# Side-chain changes in a minibinder against a bacterial BolA family protein

Target, a BolA family transcriptional regulator: MKILEKIENLLRNHLDIEYIKIEDESYKHAGHKQNQNAGGHFKAVIISKSFNNLSLIDRHRLVYESLGNLIGKDIHAFSMKTISEKENNNG

Starting minibinder, 87 residues: MKLSKEEKKEAKKRKKELKKFLKKVMSEKEFEKYKKELEKMYKKLPPEELYYDYKYLYKEMPNMSPSDKKEGALMAYFALEKLLKSQ

Modelled complex:
């Protein structure tokens, strides 16, 4: 199973996701090659009902908790935009 | 992860700017509550995540609501604090 599919499946198992887009940006971080282990760098936009009524910190915490032990193994950086379903409907 | 001299200088400058902003928008008691919370959240995150999370949050703060901006500044500040201590 590809790492992007594994990440998306894991997030969908823990979050009620309306929209998700995950990009592998590992190539953009060549300036930090001394940390060139197997872990990847990803950028995500996530729209979820699970973020409704959560503060920004709580949304980020929920994502980190959902990713679990992949953070620090397969994932070295996960840059995220966490949008509640309510914010997305109003905007 | 090791920051370049340039990245480290920028990070130190931005950490000071974030602290100044946070002093304007919250009490010391409120700041200490968030400190405990964010130190726990960041404890097991890799240094790459701390660095890129700070970079993203700092870049996006002008586009955030006042409430999100406060929390983005908190996350960026404590990501930088932990990252710089490891340097």

The target's site combined a helical face (Leu56, Ile57, His60, Arg61, Tyr64), strands (His41, Ala77 to Lys81) and nearby residues such as His29 and His76. All structures and effects on binding were computed, and none came from experiment. Each mutant was compared with the parent sequence, meaning the best binder up to that point.

## Leu3His

Leu3, in the binder's N-terminal loop, only grazed target His32. The change was predicted to weaken binding. His3 found no stable partner, and nearby contacts with target His32 and Gln34 faded, though this may not explain the loss.

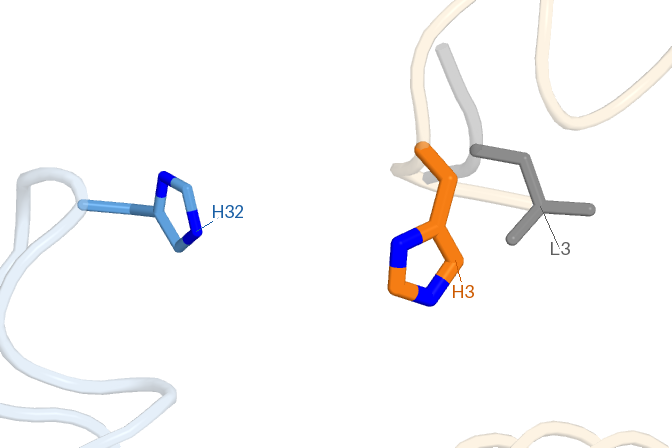
Leu3His near target His32, with the old side chain in gray, the new one in orange and the target in blue. Throughout, dashed lines are the polar contacts of just the one model drawn; the text goes by what most predictions agree on, which may be fewer bonds.

## Leu45Asn/Asp53Leu/Leu74Val/Met75Leu

Binder Leu45, in a loop, lay against target Tyr64, to which Asp53 of helix 3 hydrogen-bonded. In helix 4, Leu74 touched target Ile57, and Met75 touched target Leu56, Ile57 and His60. The predicted outcome was essentially no change in affinity.

Asn45 met target Ile71, while the other new side chains made only glancing contacts. Binder Tyr42 gained a hydrogen bond to target Tyr64, perhaps compensating. The N-terminal contacts faded again, this time without a net penalty.

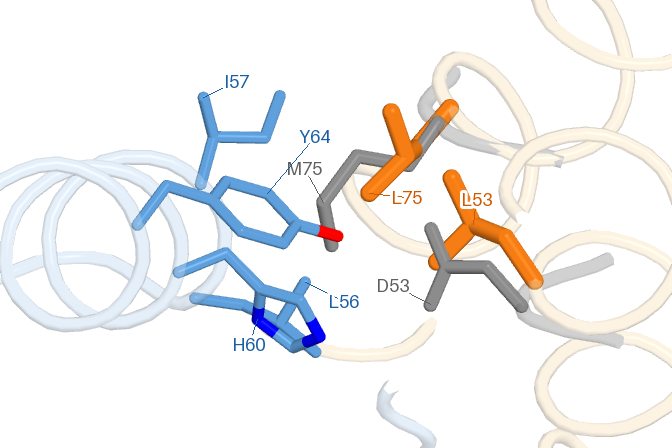
Met75Leu and Asp53Leu with target Leu56, Ile57, His60 and Tyr64.

## Glu7Gln

Glu7, in binder helix 1, hydrogen-bonded to target His32. Computed affinity after the change was about the same. Gln7 held no lasting contact, suggesting that the bond had contributed little.

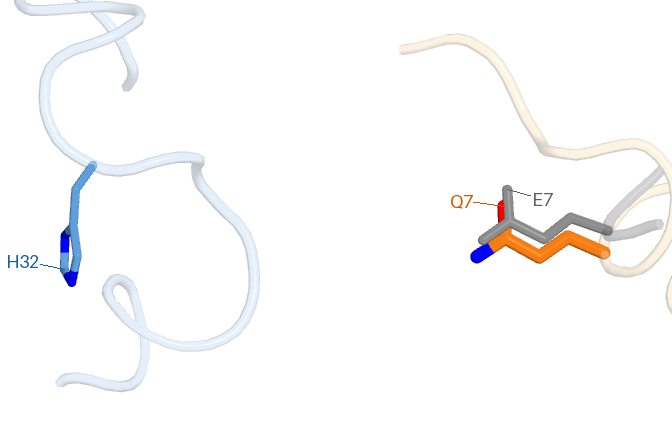
Glu7Gln beside target His32.

## Leu38Lys

Leu38, in binder helix 2, rested on target Ile57. The mutant was predicted to bind far less strongly. It could not be placed reliably on the target, so its contacts were unknown. A plausible reason is the cost of stripping water from a charged amine beside a hydrophobic side chain.

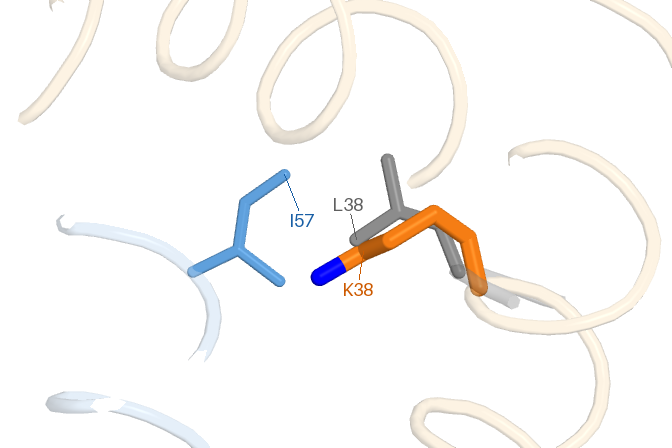
Leu38Lys with target Ile57.

## Leu57Ile

The binder's Leu57, in helix 3, brushed target His60. The modelled mutant was comparable to the parent sequence. The isoleucine made no consistent contact, but there had been little to lose.

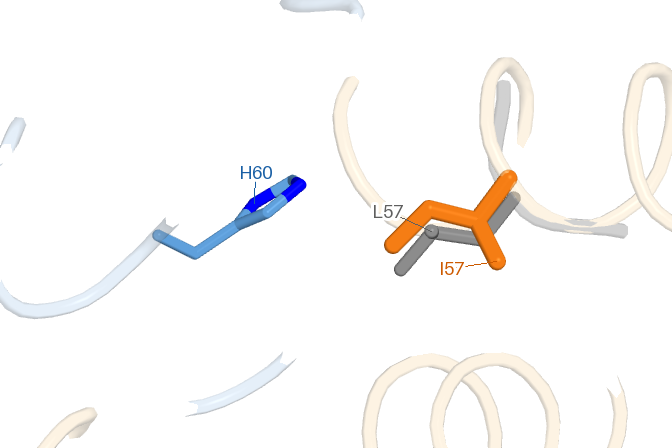
Binder Leu57Ile near target His60.

## Glu37Val/Leu45Gly/Tyr51Lys/Tyr56Phe

Glu37 of binder helix 2 formed a salt bridge with target Arg61, close to the like-charged target Asp58. Binder Leu45 touched target Tyr64. In helix 3, Tyr51 had no regular partner, and Tyr56 lay on target Met80 and Lys81. With these changes, the binder was expected to bind much less readily.

Val37 still touched target Arg61 but could not pair with its charge, and neither Gly45 nor Lys51 engaged the target. Phe56 kept the ring's contacts and added target Ser79. The lost salt bridge and the flexible glycine were likely culprits, though neither was tested alone.

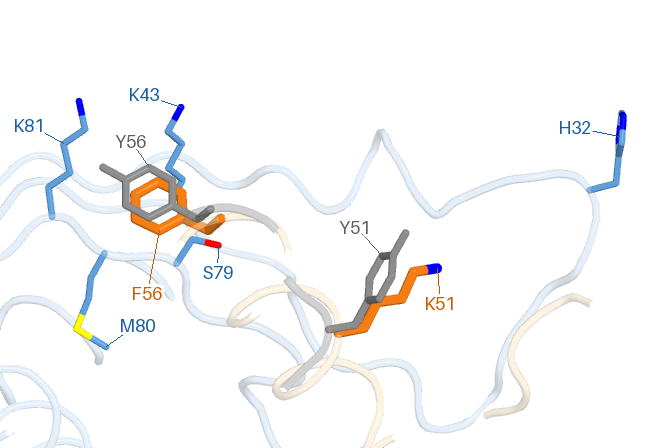
Tyr56Phe and Tyr51Lys with target His32, Lys43, Ser79, Met80 and Lys81.

## Glu71Asp

Glu71, in binder helix 4, hydrogen-bonded to target Ser55 and the backbone of target Leu56 and Ile57, and also leaned on the latter residue. The change strengthened predicted binding.

Asp71 kept the backbone bond to target Leu56 and fitted against both hydrophobic residues. Binder Met41 and Asp53 also gained contact with target His60. Backbone NH groups at the start of a helix suit a carboxylate, and the shorter side chain may have let the binder settle closer. This mutant became the parent sequence.

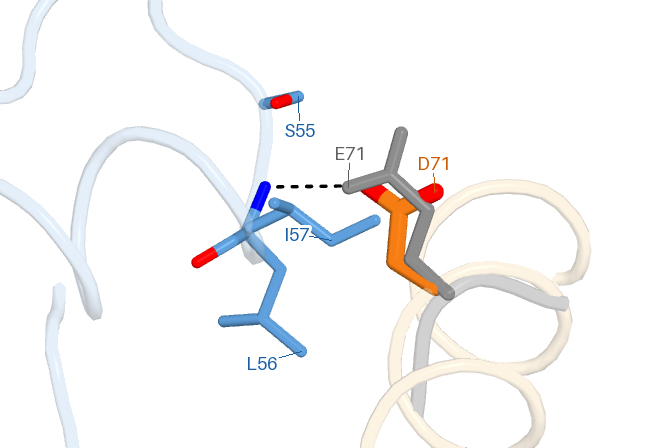
Glu71Asp with target Ser55, Leu56 and Ile57.

## Glu32Gln/Glu49Ile/Lys55Leu/Asp71Glu

Binder Glu32 (helix 2) and Lys55 (helix 3) had no persistent contacts. Glu49, in helix 3, touched target Tyr64, Ala77 and Phe78, hydrogen-bonding to the tyrosine and the backbone of target His76 and Phe78. Asp71 sat against target Leu56 and Ile57. The prediction was roughly unaltered affinity, and the parent sequence was kept.

Ile49 retained the backbone bond to target His76 and nestled among target Tyr64, Ile71, Ile75 and Ala77. Glu71 resumed its earlier bonds, while Gln32 and Leu55 stayed uninvolved. Hydrophobic packing at binder position 49 may have offset the return to glutamate at 71.

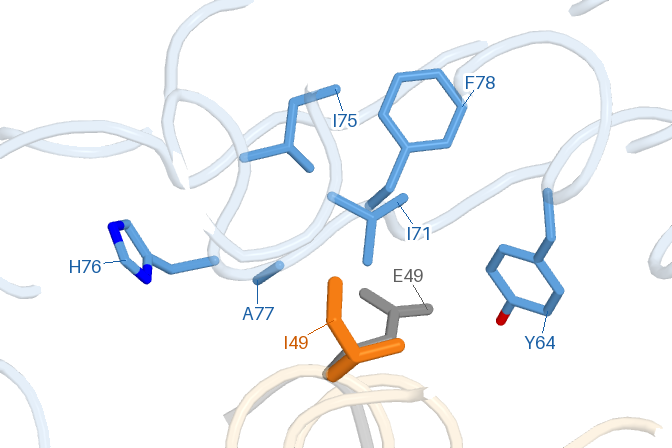
Glu49Ile with target Tyr64, Ile71, Ile75, His76, Ala77 and Phe78.

## Tyr34His

Tyr34, in binder helix 2, packed against target Ile57. Predicted affinity after the change was reduced. His34 hardly reached that residue, and the binder's Met41 and Asp53 lost touch with target His60. The smaller, more polar ring probably covered the isoleucine less well.

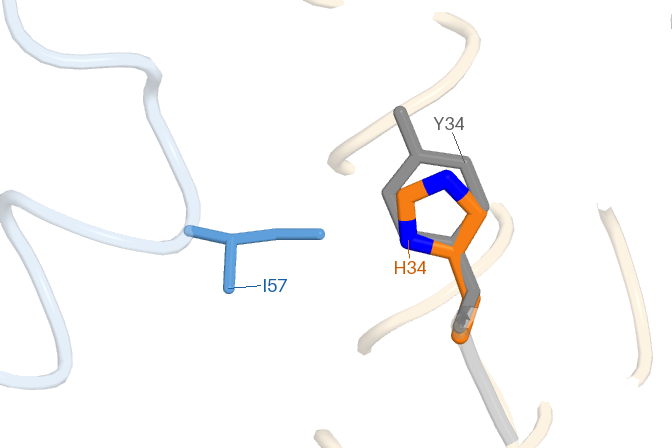
Tyr34His beside target Ile57.

## Met75Gln

Met75 of binder helix 4 lay across target Leu56, Ile57 and His60. The mutant was computed to bind much less strongly.

Gln75 hydrogen-bonded to target His60 and the backbone of target Ile57, but left target Leu56. Binder Asp53 also lost its bonds to target His60 and Tyr64. New hydrogen bonds apparently could not repay the cost of putting an amide into a largely hydrophobic patch.

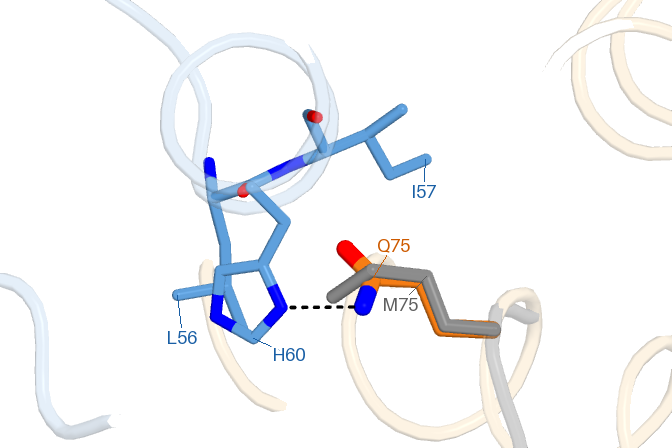
Met75Gln with target Leu56, Ile57 and His60.

## Tyr34His/Glu48Asp/Tyr52Phe/Met75Ile

Binder Tyr34 and Met75 both touched target Ile57, with Met75 also reaching target Leu56 and His60. In helix 3, Glu48 hydrogen-bonded to target His41 and His76, while Tyr52 bonded to target His29 and lay against target His41 and Ala77. The modelled mutant was far weaker than the parent sequence.

Ile75 preserved the methionine's contacts, but His34 again fell short. Asp48 lost the bond to target His41, and Phe52, lacking a hydroxyl, only skimmed target Ala77 and Ser79. Looser contact with the target's histidines may have compounded the known cost of Tyr34His.

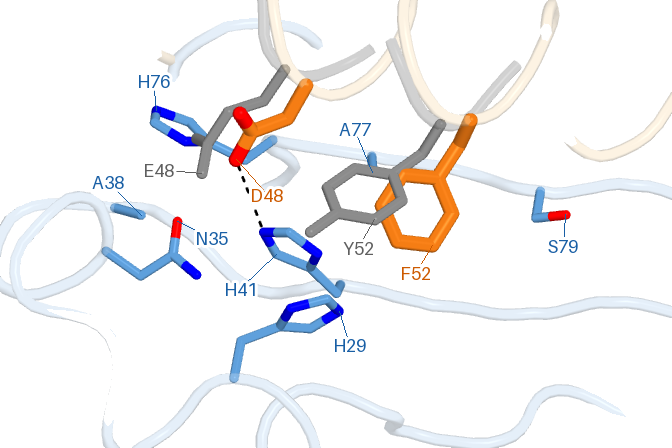
Tyr52Phe and Glu48Asp amid target His29, Asn35, Ala38, His41, His76, Ala77 and Ser79.

## Lys2Ala

Lys2, in the binder's N-terminal loop, made a backbone hydrogen bond to target Gln34. With alanine there, the binder was expected to bind much as before. Ala2 had no enduring contact, again suggesting that this end of the binder contributed little.

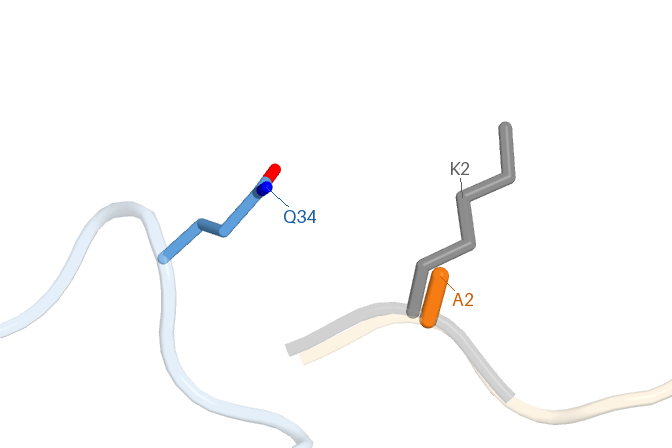
Lys2Ala near target Gln34.

## Leu38Lys/Asp53Ala/Asp68Leu/Leu74Val

Binder Leu38 and Leu74 touched target Ile57, and Asp53 bonded to target His60 and Tyr64. Asp68, in helix 4, met target Leu56 near the like-charged target Glu87. Together, the changes greatly weakened predicted binding.

No trustworthy binding arrangement emerged. Leu38Lys had done the same by itself, so this result said little about the other changes.

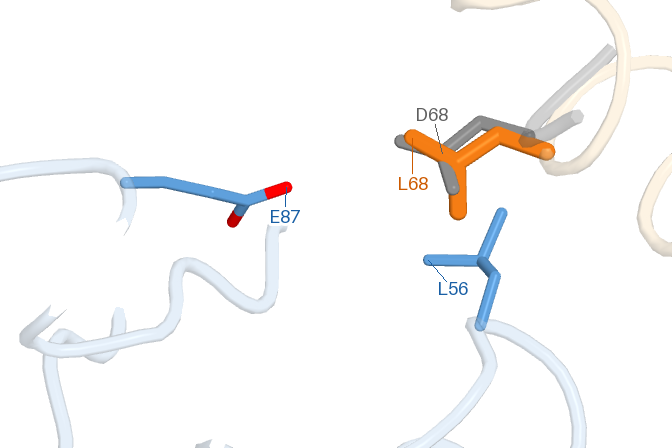
Asp68Leu with target Leu56 and Glu87, the mutant overlaid on the parent sequence's pose.

## Leu45Met/Glu49Met/Asp53Ala/Tyr56Phe

Binder Leu45, Glu49 and Asp53 converged on target Tyr64, the acidic residues through hydrogen bonds. Leu45 also reached target Ile71, Glu49 the target's His76 to Phe78, and Asp53 target His60. Tyr56 covered target Ser79 to Lys81. The predicted outcome was a gain of affinity, and this mutant became the parent sequence.

Met45 lay on target Tyr64, which Ala53 scarcely touched. Met49 packed against target Tyr64, Ile71 and His76, keeping the backbone bond to the histidine. Phe56 held the tyrosine's contacts. Binder Glu60 gained a salt bridge to target Lys81, and Asp71 a bond to the backbone of target Ile57.

Exchanging carboxylates for nonpolar groups around target Tyr64 may have made this surface easier to bury, although no single change could be credited.

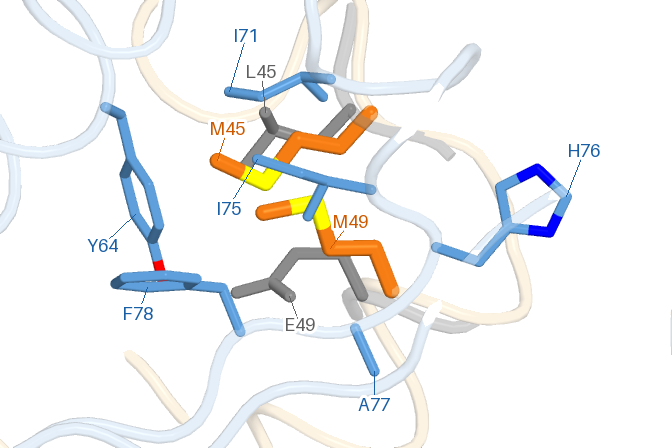
Glu49Met and Leu45Met with target Tyr64, Ile71, Ile75, His76, Ala77 and Phe78.

## Lys2Ser/Tyr52Leu/Leu57Ser/Gly72Trp

Binder Lys2 no longer had a steady partner, while Tyr52 engaged target His29, His41 and Ala77. Binder Leu57 grazed target His60, and Gly72 of helix 4 grazed target Leu56. Computed affinity after these changes was sharply reduced.

Leu52 kept only target Ala77, binder Glu48 lost its bonds to target His41 and His76, and neither serine engaged the target. Trp72 reached target Leu56 and His60, but its bulk may have crowded the interface. Removing the tyrosine was another likely cost.

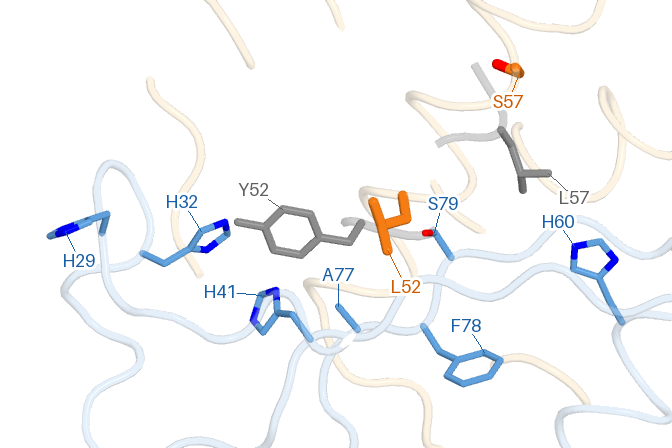
Tyr52Leu and Leu57Ser among target His29, His32, His41, His60, Ala77, Phe78 and Ser79.

## Tyr34Met/Glu48Thr/Gly72Ile/Leu74Tyr

Binder Tyr34 and Leu74 flanked target Ile57, Glu48 bonded to target His41 and His76, and Gly72 lay just within reach of target Leu56. The mutant was predicted to bind less strongly.

Met34 maintained its packing and Ile72 met target Leu56, but Tyr74 made only slight contact, and the salt bridge to target Lys81 disappeared. Thr48 was probably too short to span the histidines, although the blame could not be apportioned.

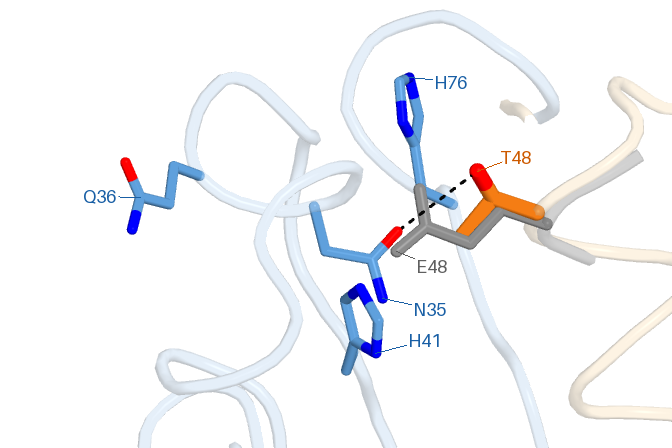
Glu48Thr with target Asn35, Gln36, His41 and His76.

## Tyr52Leu/Phe56Ile/Leu57Ile/Gly72Asn

Binder Tyr52 spanned target His29, His41 and Ala77, and Phe56 covered target Ser79 to Lys81. Binder Leu57 and Gly72 lightly touched target His60 and Leu56, respectively. In the model, this mutant was much weaker than the parent sequence.

Leu52 retained only target Ala77, Ile56 only target Ser79, and the salt bridge to target Lys81 was lost. Asn72 remained marginal, and the binder's Ile57, harmless alone earlier, had no stable contact. Aliphatic side chains probably covered the target's strands less well than flat rings had.

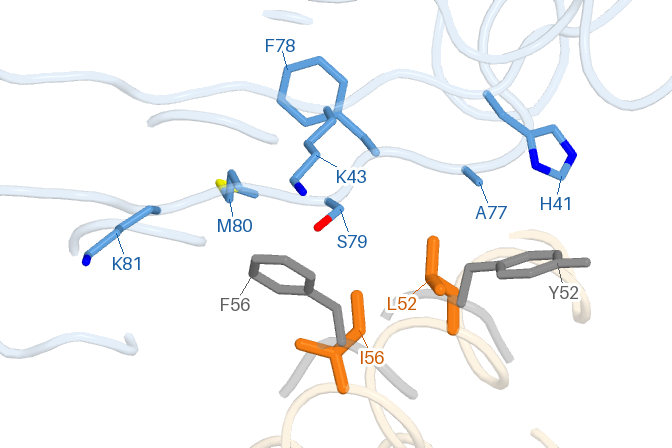
Tyr52Leu and Phe56Ile with target His41, Lys43 and Ala77 through Lys81.

## The best design

The best design carried Leu45Met/Glu49Met/Asp53Ala/Tyr56Phe/Glu71Asp. It was predicted to bind far better than the starting binder, with a confidently modelled interface.

Final sequence: MKLSKEEKKEAKKRKKELKKFLKKVMSEKEFEKYKKELEKMYKKMPPEMLYYAYKFLYKEMPNMSPSDKKDGALMAYFALEKLLKSQ

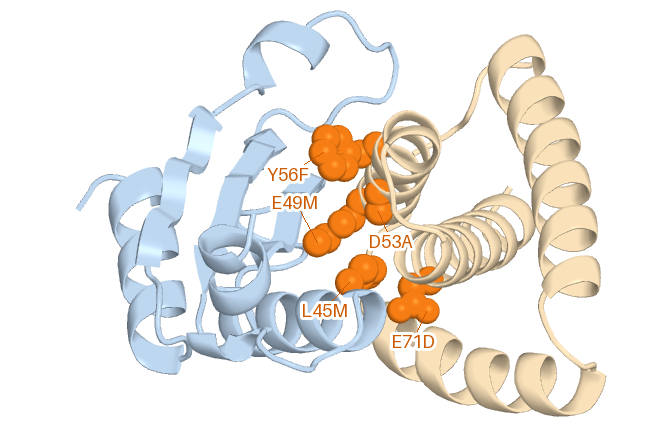
The whole final complex, with the target in pale blue, the binder in pale orange and side chains that differ from the start as orange spheres.

## What the target wants from a binder

The predictions favored hydrophobic cover for target Leu56 and Ile57, supplied by binder Tyr34, Leu38, Leu74 and Met75, with the short Asp71 bonding to the target's backbone. These positions gave the clearest evidence, since all but 74 were tested alone.

Evidence from combined changes favored nonpolar residues around target Tyr64, namely binder Met45, Met49 and Ala53, and aromatic rings at binder positions 52 and 56 over the strands. Binder Tyr52 also offered a hydroxyl to target His29, and Glu48 was long enough to bond to target His41 and His76. Binder Glu37 and Glu60 complemented target Arg61 and Lys81.

The predictions argued against charged or polar replacements at binder positions 34, 38 and 75, even where new hydrogen bonds formed. More tentatively, they disfavored replacing binder Tyr52, shortening Glu48 or enlarging Gly72. Changes near the binder's N-terminus brought no predicted gain.